# Designing a minibinder against a thioester dehydrase

The target is a thioester dehydrase from Gammaproteobacteria: MNNSKEQRLPTITQVEQETDKLVLALTIDAELRCFKGHFDDAAIVPGVVQLDWAVTFAKTYLTMQGDVQDVGVLKFQNLLLPNTQVQLEIIKKSSAKFTFSYTAEDEKYSSARVELA

The starting binder had 90 residues: DEKQLLRLVLILLRKALRGDKEERENIIKQLKEFFIEMAKASGGKGSNVGEFLDEFEEAIAKEVKDPEEREEIKAFVELLKKIVEKEEKQ

In silico complex, binder last:
Amino acid sequence: MNNSKEQRLPTITQVEQETDKLVLALTIDAELRCFKGHFDDAAIVPGVVQLDWAVTFAKTYLTMQGDVQDVGVLKFQNLLLPNTQVQLEIIKKSSAKFTFSYTAEDEKYSSARVELA
Amino acid sequence: DEKQLLRLVLILLRKALRGDKEERENIIKQLKEFFIEMAKASGGKGSNVGEFLDEFEEAIAKEVKDPEEREEIKAFVELLKKIVEKEEKQ
């Protein structure tokens, strides 16, 4: 067909939300834009993209506002690969601060504390 | 979305330039991986990376007022461009 539409965000398969907590079940679709050009190569979700997704979801689901001002306690551990089922947990700490972590049962991928303003 | 990515890259770069050694090394690794993957995603031509870096340099000029910090950031951007160019030739 064509490539005029590119998928930027992972597929959300489940949403669990409380006042200050969001848990998303995500499928890391092989069709994601960040994987284009890797037909025969091993592909990964870059850490910067994982951070971008977390900020986007915090703004969308927890209605947090503002631009990113700071990122701290940043950890990158396991590589996030295509076709992975991953959980993204976002915890709102204040009107301007949240933490996030990407995990699966046995693996941790990335986590950080983010400040918006 | 491209604006958010630009801001995230700028924030991480400033932290790498001003952070401790361990944080700096971790952040620099993530920035290199991001730009290398971006170059691979563009099919080896690097046009998307070039456009991103041009916008990034413009953002630096507008948001970073300290001349010394601006020069440090520009030097790092030039290093990233060279790294991306090498990856495109491989």
């Amino acid at each position: 067909m064509n490539n005029s539409k590119e998928q930027r965000l992972p597929t959300i398969t489940q949403v669990e939300q409380e006042t200050d907590k969001l848990v998303l079940a995500l499928t890391i679709d092989a069709e994601l834009r960040c994987f284009k050009g890797h037909f025969d190569d091993a592909a990964i979700v870059p850490g910067v993209v994982q951070l971008d997704w977390a900020v986007t979801f915090a703004k969308t689901y927890l209605t947090m506002q503002g631009d990113v001002q700071d990122v701290g306690v940043l950890k990158f551990q396991n590589l996030l690969l295509p076709n992975t089922q991953v959980q993204l947990e976002i915890i709102k700490k204040s009107s301007a601060k949240f933490t996030f972590s990407y995990t699966a049962e046995d693996e941790k991928y990335s986590s950080a504390r983010v400040e918006l303003a | 979305d491209e604006k958010q990515l630009l801001r995230l890259v700028l924030i991480l770069l400033r932290k790498a330039l001003r952070g401790d050694k361990e944080e700096r090394e971790n952040i620099i690794k993530q920035l290199k991986e991001f730009f290398i993957e971006m170059a691979k995603a563009s099919g080896g031509k690097g046009s998307n990376v070039g456009e991103f870096l041009d916008e990034f340099e413009e953002a630096i000029a507008k948001e970073v007022k300290d001349p010394e910090e601006r020069e440090e950031i520009k030097a790092f951007v030039e290093l990233l461009k060279k790294i991306v160019e090498k990856e495109e030739k491989q």

Binder helix 1 lay along the target's L51, D52, V55 and the strand from D67 to V71. Helix 2 covered the target's H38, I44, P46, V48, V49 and F76. None of these binders was made or assayed, so every structure and binding effect is a prediction.

## Round 1: R7F + L12T + I27V + F34H

Binder R7 touched target D67, L12 met L51, I27 grazed L74, and F34 covered P46, V48 and V49. Predicted binding was far weaker, with no reliable placement. Putting polar groups at 12 and 34, against hydrocarbon, may have been costly.

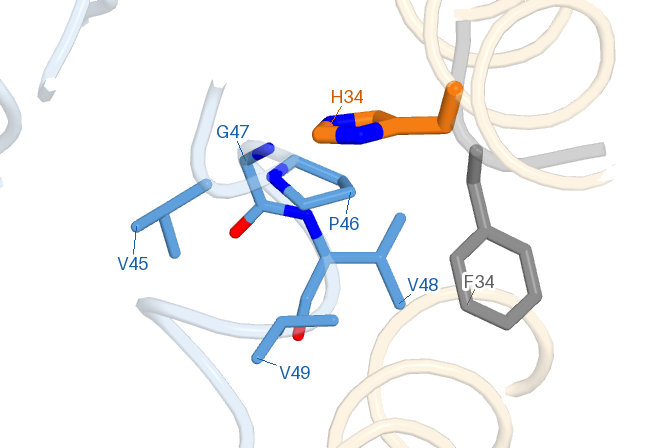
F34H near target P46, V48 and V49, with the variant overlaid on the earlier pose (old side chain gray, new orange, target blue). In every panel, a dashed line is a polar contact in that particular model; some don't hold up in repeat predictions, and the text doesn't count them.

## Round 2: Q4D + L8Y + F34R + A41R

Binder Q4 hydrogen-bonded to target D52, T56 and K59, while L8 contacted L51, D52 and V68. F34 lay on its nonpolar patch, and A41 skimmed the K36 loop. Computed binding fell sharply, leaving the pose uncertain. An acid beside target D52 and a charge on the nonpolar patch were both plausible causes.

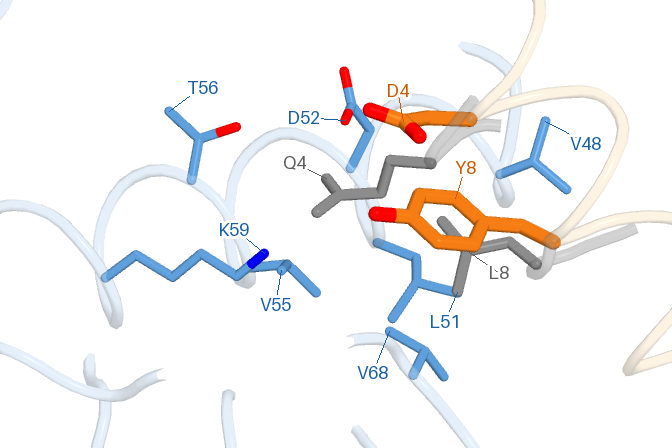
L8Y and Q4D with target L51, D52, K59 and V68.

## Round 3: L8I + E33Q + E37M + E55K

Binder L8 sat against target L51, D52 and V68, and E33 brushed I44. E37 hydrogen-bonded to H38 beside I44 and P46, while E55 made no lasting contact. The variant was predicted to bind more tightly and became the best design so far.

Binder I8 kept target L51 and D52, Q33 settled against I44, and M37 reached C34, P46 and V49. Methionine probably suited this nonpolar surface better than a carboxylate, although no change was tested alone.

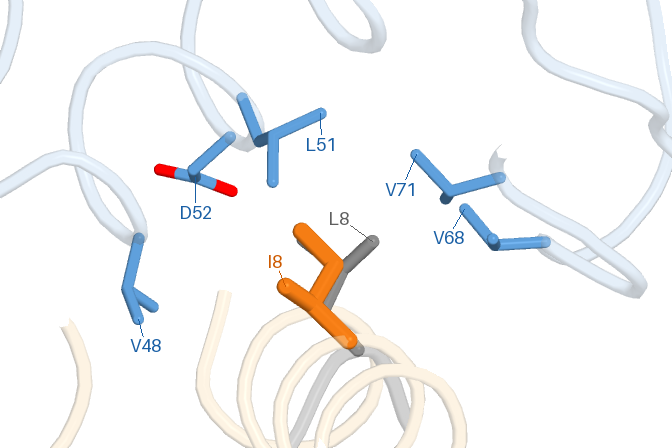
L8I with target L51, D52 and V68.

## Round 4: Q4N + L5V + I8T + F34I

Binder Q4, L5 and I8 surrounded target D52, and F34 rested on V48 and V49. This set came out far behind in the prediction, without a trustworthy pose. Smaller side chains may have left gaps, and the added β-branching at 5 and 34 could have destabilized the helices.

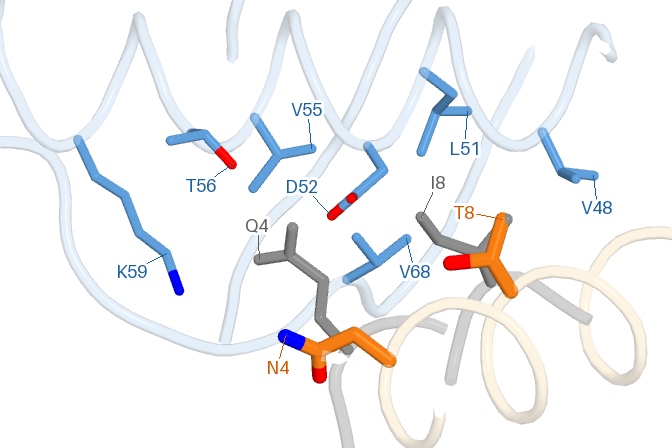
Q4N and I8T with target L51, D52, T56 and K59.

## Round 5: I8Y + I11N + L12F + Q33D

Binder I8 and L12 flanked target L51, I11 lay along Q69 to V71, and Q33 touched I44. The changes were expected to hurt badly, and no convincing complex emerged. Aromatic rings at 8 and 12 may have crowded target L51.

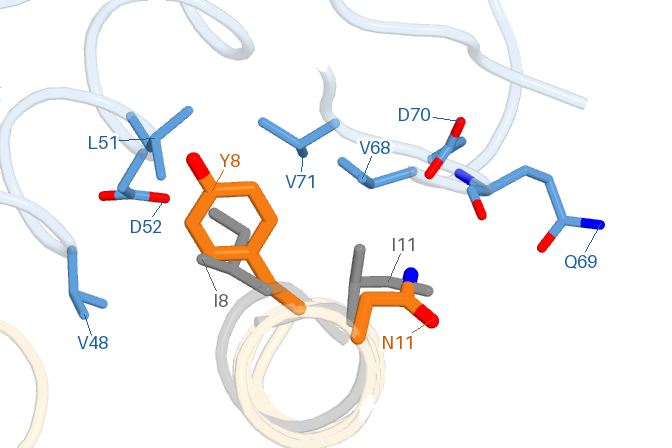
I8Y and I11N near target L51 and V68 to V71, with the variant overlaid on the earlier pose.

## Round 6: L5N + R7I + Q30L + K40Y

Binder L5 touched target D52, and K40 touched H38. R7 hydrogen-bonded to Q69 and the V68 backbone, and Q30 to the G47 backbone. Computed binding went down.

Binder I7 and L30 stayed in contact but could not form those bonds, N5 hardly reached the target, and Y40 leaned on target G37 and H38. The lost bonds may have outweighed the gains, including a new one from binder Q33 to target G47.

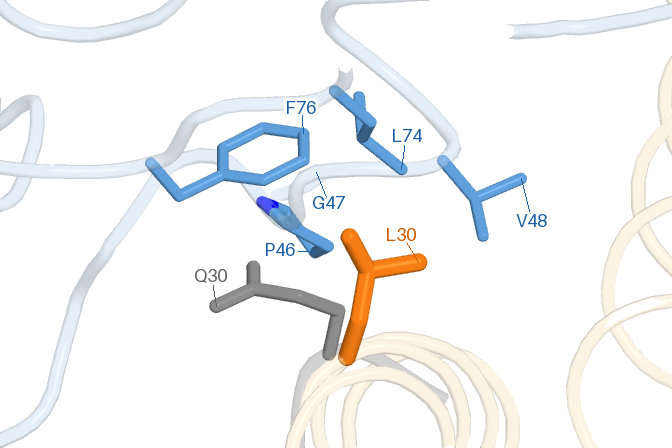
Q30L with target G47 and F76.

## Round 7: I11F + L12F + K15R + Q33R

Binder I11 and K15 met target D70 and V71, with K15 forming a salt bridge. L12 contacted L51, and Q33 contacted I44. Predicted binding was much weaker, and the placement was unresolved. Adjacent phenylalanines were possibly too bulky for helix 1 to seat.

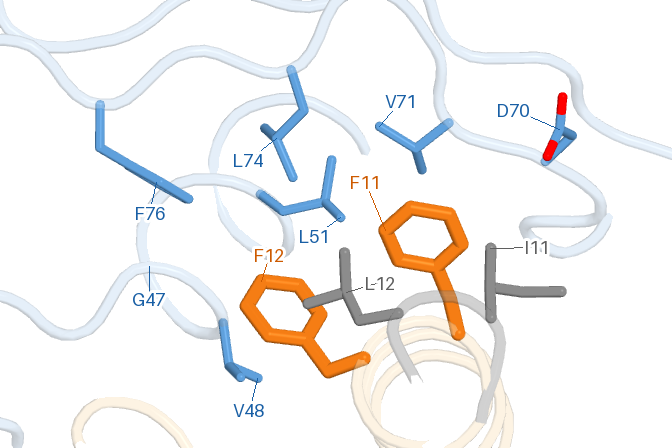
I11F and L12F with target L51, D70 and V71.

## Round 8: K3H + N26Y + K40R + A41S

Binder K3 paired with target D67, N26 grazed F76, K40 touched H38, and A41 touched K36. Computed binding was essentially unchanged, so the changes were not kept. Binder H3 hydrogen-bonded to target D67 and R40 gained a salt bridge to D41, while Y26 and S41 made only glancing contact. These edge positions appeared tolerant.

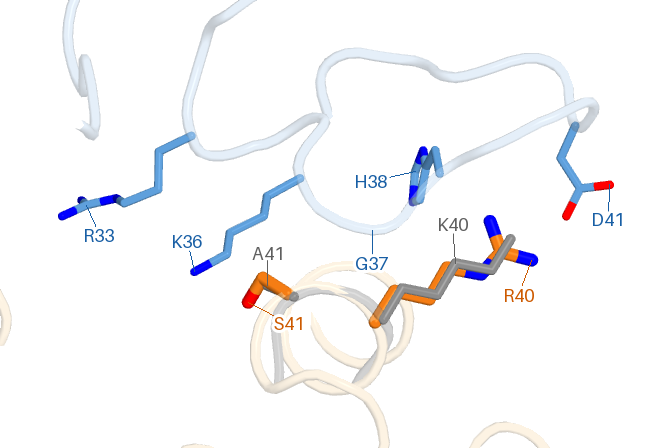
K40R and A41S with target K36, H38 and D41.

## Round 9: R7Q + I11T + A41Q + E88M

Binder R7 hydrogen-bonded to target V68 and Q69, I11 lay along Q69 to V71, and A41 met K36. E88 had no steady partner. Predicted binding was stronger, and all four changes were carried forward.

Binder T11 hydrogen-bonded to the target's V68 backbone and Q41 to its R33 backbone, although Q7 gave up arginine's bonds. Threonine plausibly suited the strand by offering a hydroxyl to the backbone and a methyl to the nearby valines.

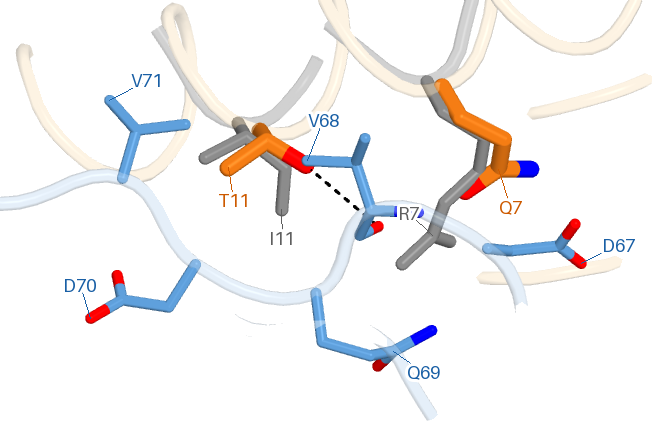
I11T and R7Q with target D67 to V71.

## Round 10: Q4D + L5K + I27Y + Q33Y

Binder Q4 and L5 met target D52, I27 skimmed L74, and Q33 touched I44. The variant came out behind in the prediction.

Both tyrosines added nonpolar contact. However, binder D4, despite pairing with target K59, sat near the acidic D52 and D67, and K5 approached target R33. Repulsion and the loss of Q4's hydrogen bonds likely dominated.

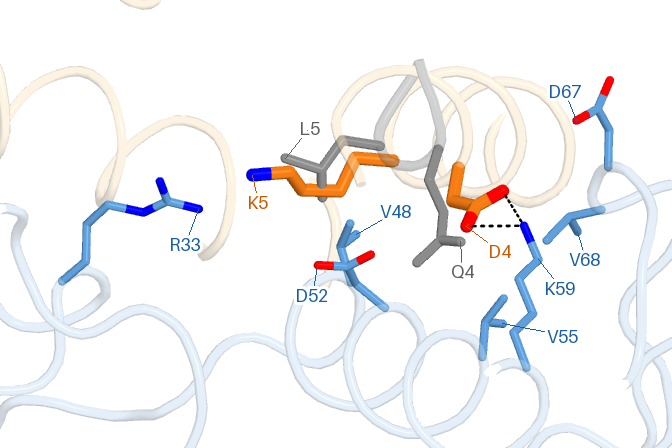
Q4D and L5K with target R33, D52, K59 and D67.

## Round 11: E2N + T11I + Q33E + Q41S

Binder T11 and Q41 bonded to the target backbone at V68 and R33, Q33 touched I44, and E2 had no regular contact. Predicted binding was weaker. Binder I11, E33 and S41 still touched the target, but both backbone bonds vanished, supporting the idea that they had helped in round 9.

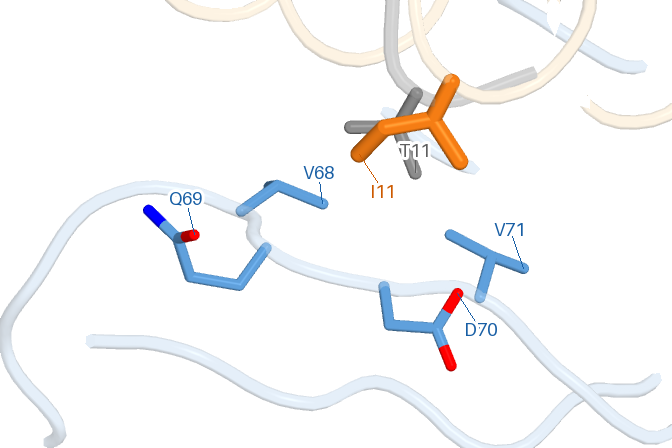
T11I with target V68 to V71.

## Round 12: I27M + Q30S + Q33I + Q41F

Binder I27 brushed target L74, Q33 met I44, and Q30 and Q41 bonded to the backbone at G47 and R33. Computed binding dropped steeply.

Binder M27 reached target V71 and L74, but S30 left F76 and switched its bond to V48. F41 traded its bond for contact with H38, and M37 lost C34 and V49. Helix 2 seemed to have lost its close fit.

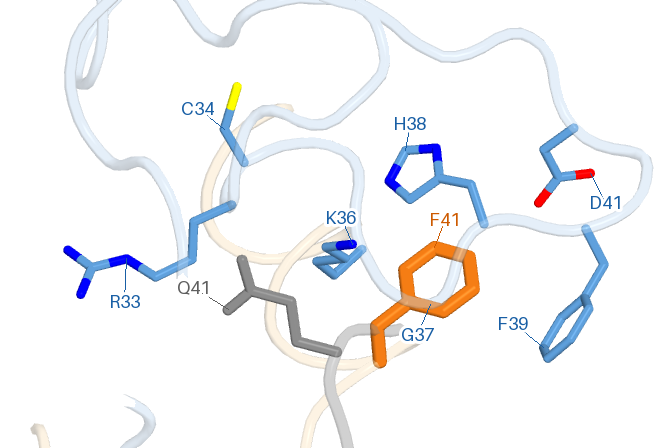
Q41F with target R33, K36 and H38.

## Round 13: Q4E + I8P + L12F + N26P

Binder Q4 bonded to target D52, T56 and K59, I8 and L12 flanked L51, and N26 grazed L74 and F76. The variant was predicted to bind far more weakly.

Binder F12 gained broad nonpolar contact, but E4 abandoned glutamine's partners for target R33. Proline lacks a backbone NH, so P8 and P26 probably disrupted their helices.

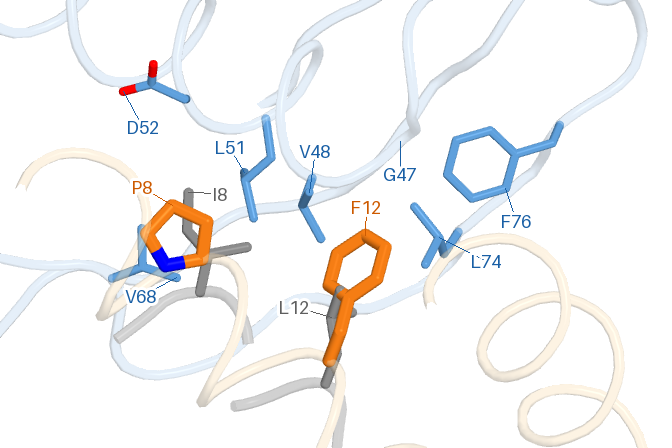
L12F and I8P with target V48, L51, L74 and F76.

## Round 14: L5F + K15S + Q33R + F34L

Binder L5 touched target D52, K15 bonded to D70 and V71, Q33 met I44, and F34 covered V48 and V49. These changes were expected to hurt. Binder F5 added contact with target V48 and R33 retained I44, but S15 lost lysine's bonds and L34 no longer reached V49. Either loss could have contributed.

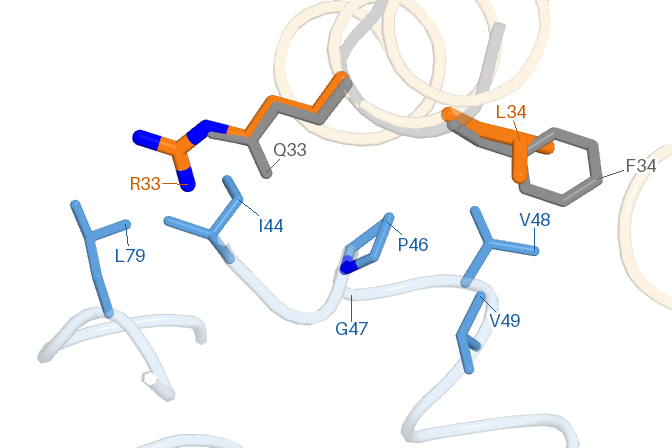
F34L and Q33R with target I44, V48 and V49.

## Round 15: L5H + K15V + N26E + Q33R

Binder L5, K15 and Q33 had the same partners as before, and N26 skimmed target L74 and F76. Predicted binding held about level, and the best design so far stayed.

Binder H5 hydrogen-bonded to target D52, E26 touched F76, and V15 lost the salt bridge. That bridge therefore seemed dispensable or replaceable, shifting suspicion in round 14 toward F34L or L5F.

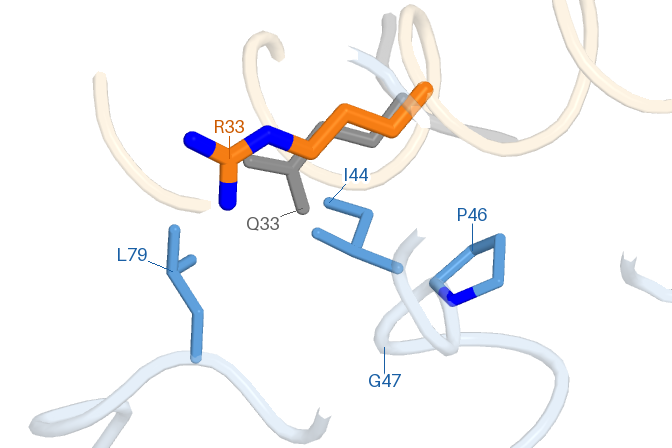
Q33R with target I44, P46 and L79.

## Round 16: L12M + I27V + L31E + Q33H

Binder L12 contacted target L51, Q33 contacted I44, and I27 and L31 lightly touched L74 and V48. Computed binding went far down.

Binder M12 spread onto target V48 and F76, but V27 lost contact and the K15 salt bridge broke. E31 put a charge near target V48, possibly disturbing the binder's own core as well.

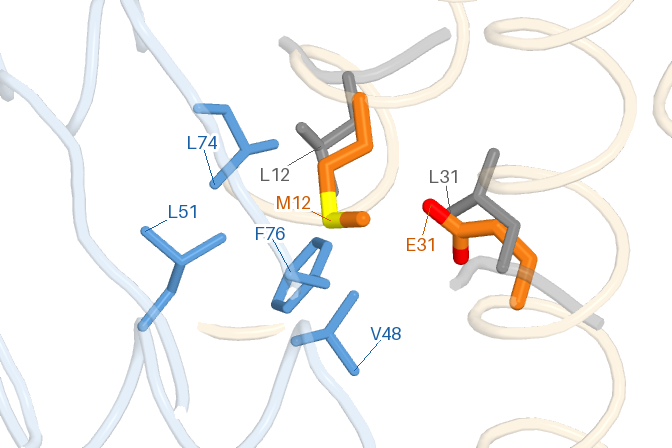
L12M and L31E with target V48, L51 and F76.

## Round 17: Q4N + L5Q + Q7Y + N26V

Binder Q4 bonded to target D52, T56 and K59, L5 touched D52, Q7 grazed D67 and V68, and N26 grazed L74 and F76. The variant came out ahead in the prediction and became the best design so far.

Binder N4 kept those hydrogen-bond partners, Q5 bonded to target D52 while touching V48, and Y7 rested on D67. V26 stayed marginal. Neutral amides apparently suited D52, suggesting that Q4N had not been the main problem in round 4.

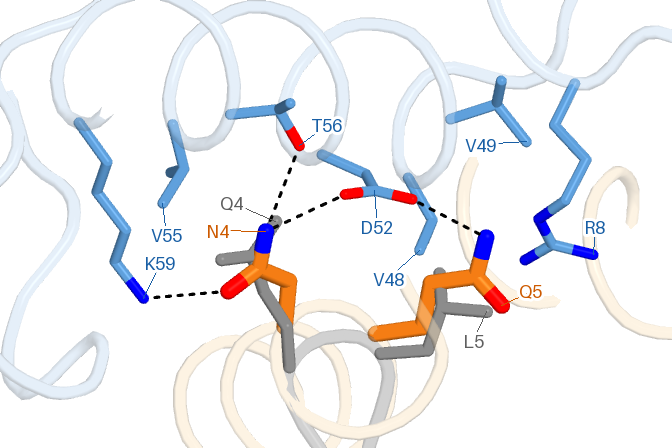
Q4N and L5Q with target V48, D52, T56 and K59.

## Round 18: Y7D + L31N + F34L + Q41E

Binder Y7 lay on target D67, L31 brushed V48, F34 covered V48 and V49, and Q41 bonded to the R33 backbone. Predicted binding was much weaker.

The pose shifted, binder L34 and M37 both lost target V49, and E41 lost the backbone bond. Binder D7 may also have been repelled by target D67.

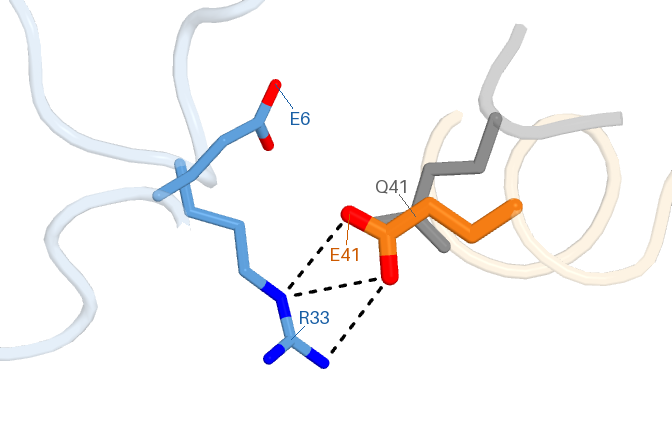
Q41E near target E6 and R33, with the old binder overlaid on the new pose.

## The final design

The best design overall combined the changes from rounds 3, 9 and 17: DEKNQLYIVLTLLRKALRGDKEEREVIIKQLKQFFIMMAKQSGGKGSNVGEFLDKFEEAIAKEVKDPEEREEIKAFVELLKKIVEKEMKQ

It was predicted to bind far more tightly than the start, with a confidently modelled interface. Binder T11 still touched target V68, although its hydrogen bond was absent from this last model.

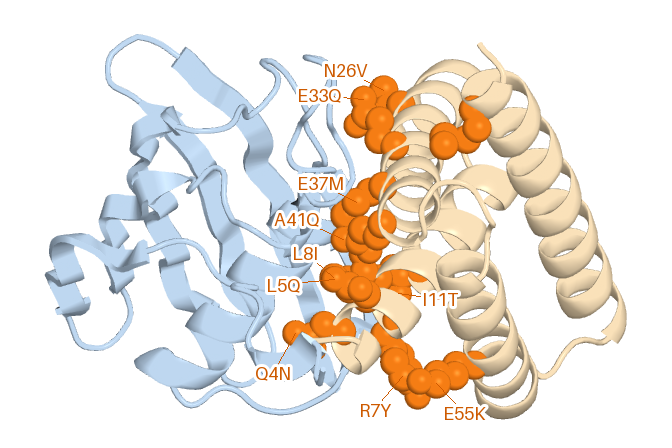
The final complex, with the target pale blue, the binder pale orange and side chains that differ from the start as orange spheres.

## What this target wants from a binder

On helix 1, the predictions favored neutral amides at binder positions 4 and 5 to engage target D52, T56 and K59. They favored medium aliphatic residues at 8 and 12 near target L51, and threonine at 11 against the strand.

On helix 2, they favored phenylalanine at 34 and methionine at 37 over the target's P46, V48 and V49 patch, flanked by glutamines at 30 and 41 that bonded to target backbone. Binder positions 3, 15, 33 and 40 appeared more forgiving.

The predictions argued against acids near target D52 and D67, aromatics at binder position 8, polar residues at 31, prolines within the helices, and replacing L12 or F34. Because changes always came in groups, each of these preferences remains an inference.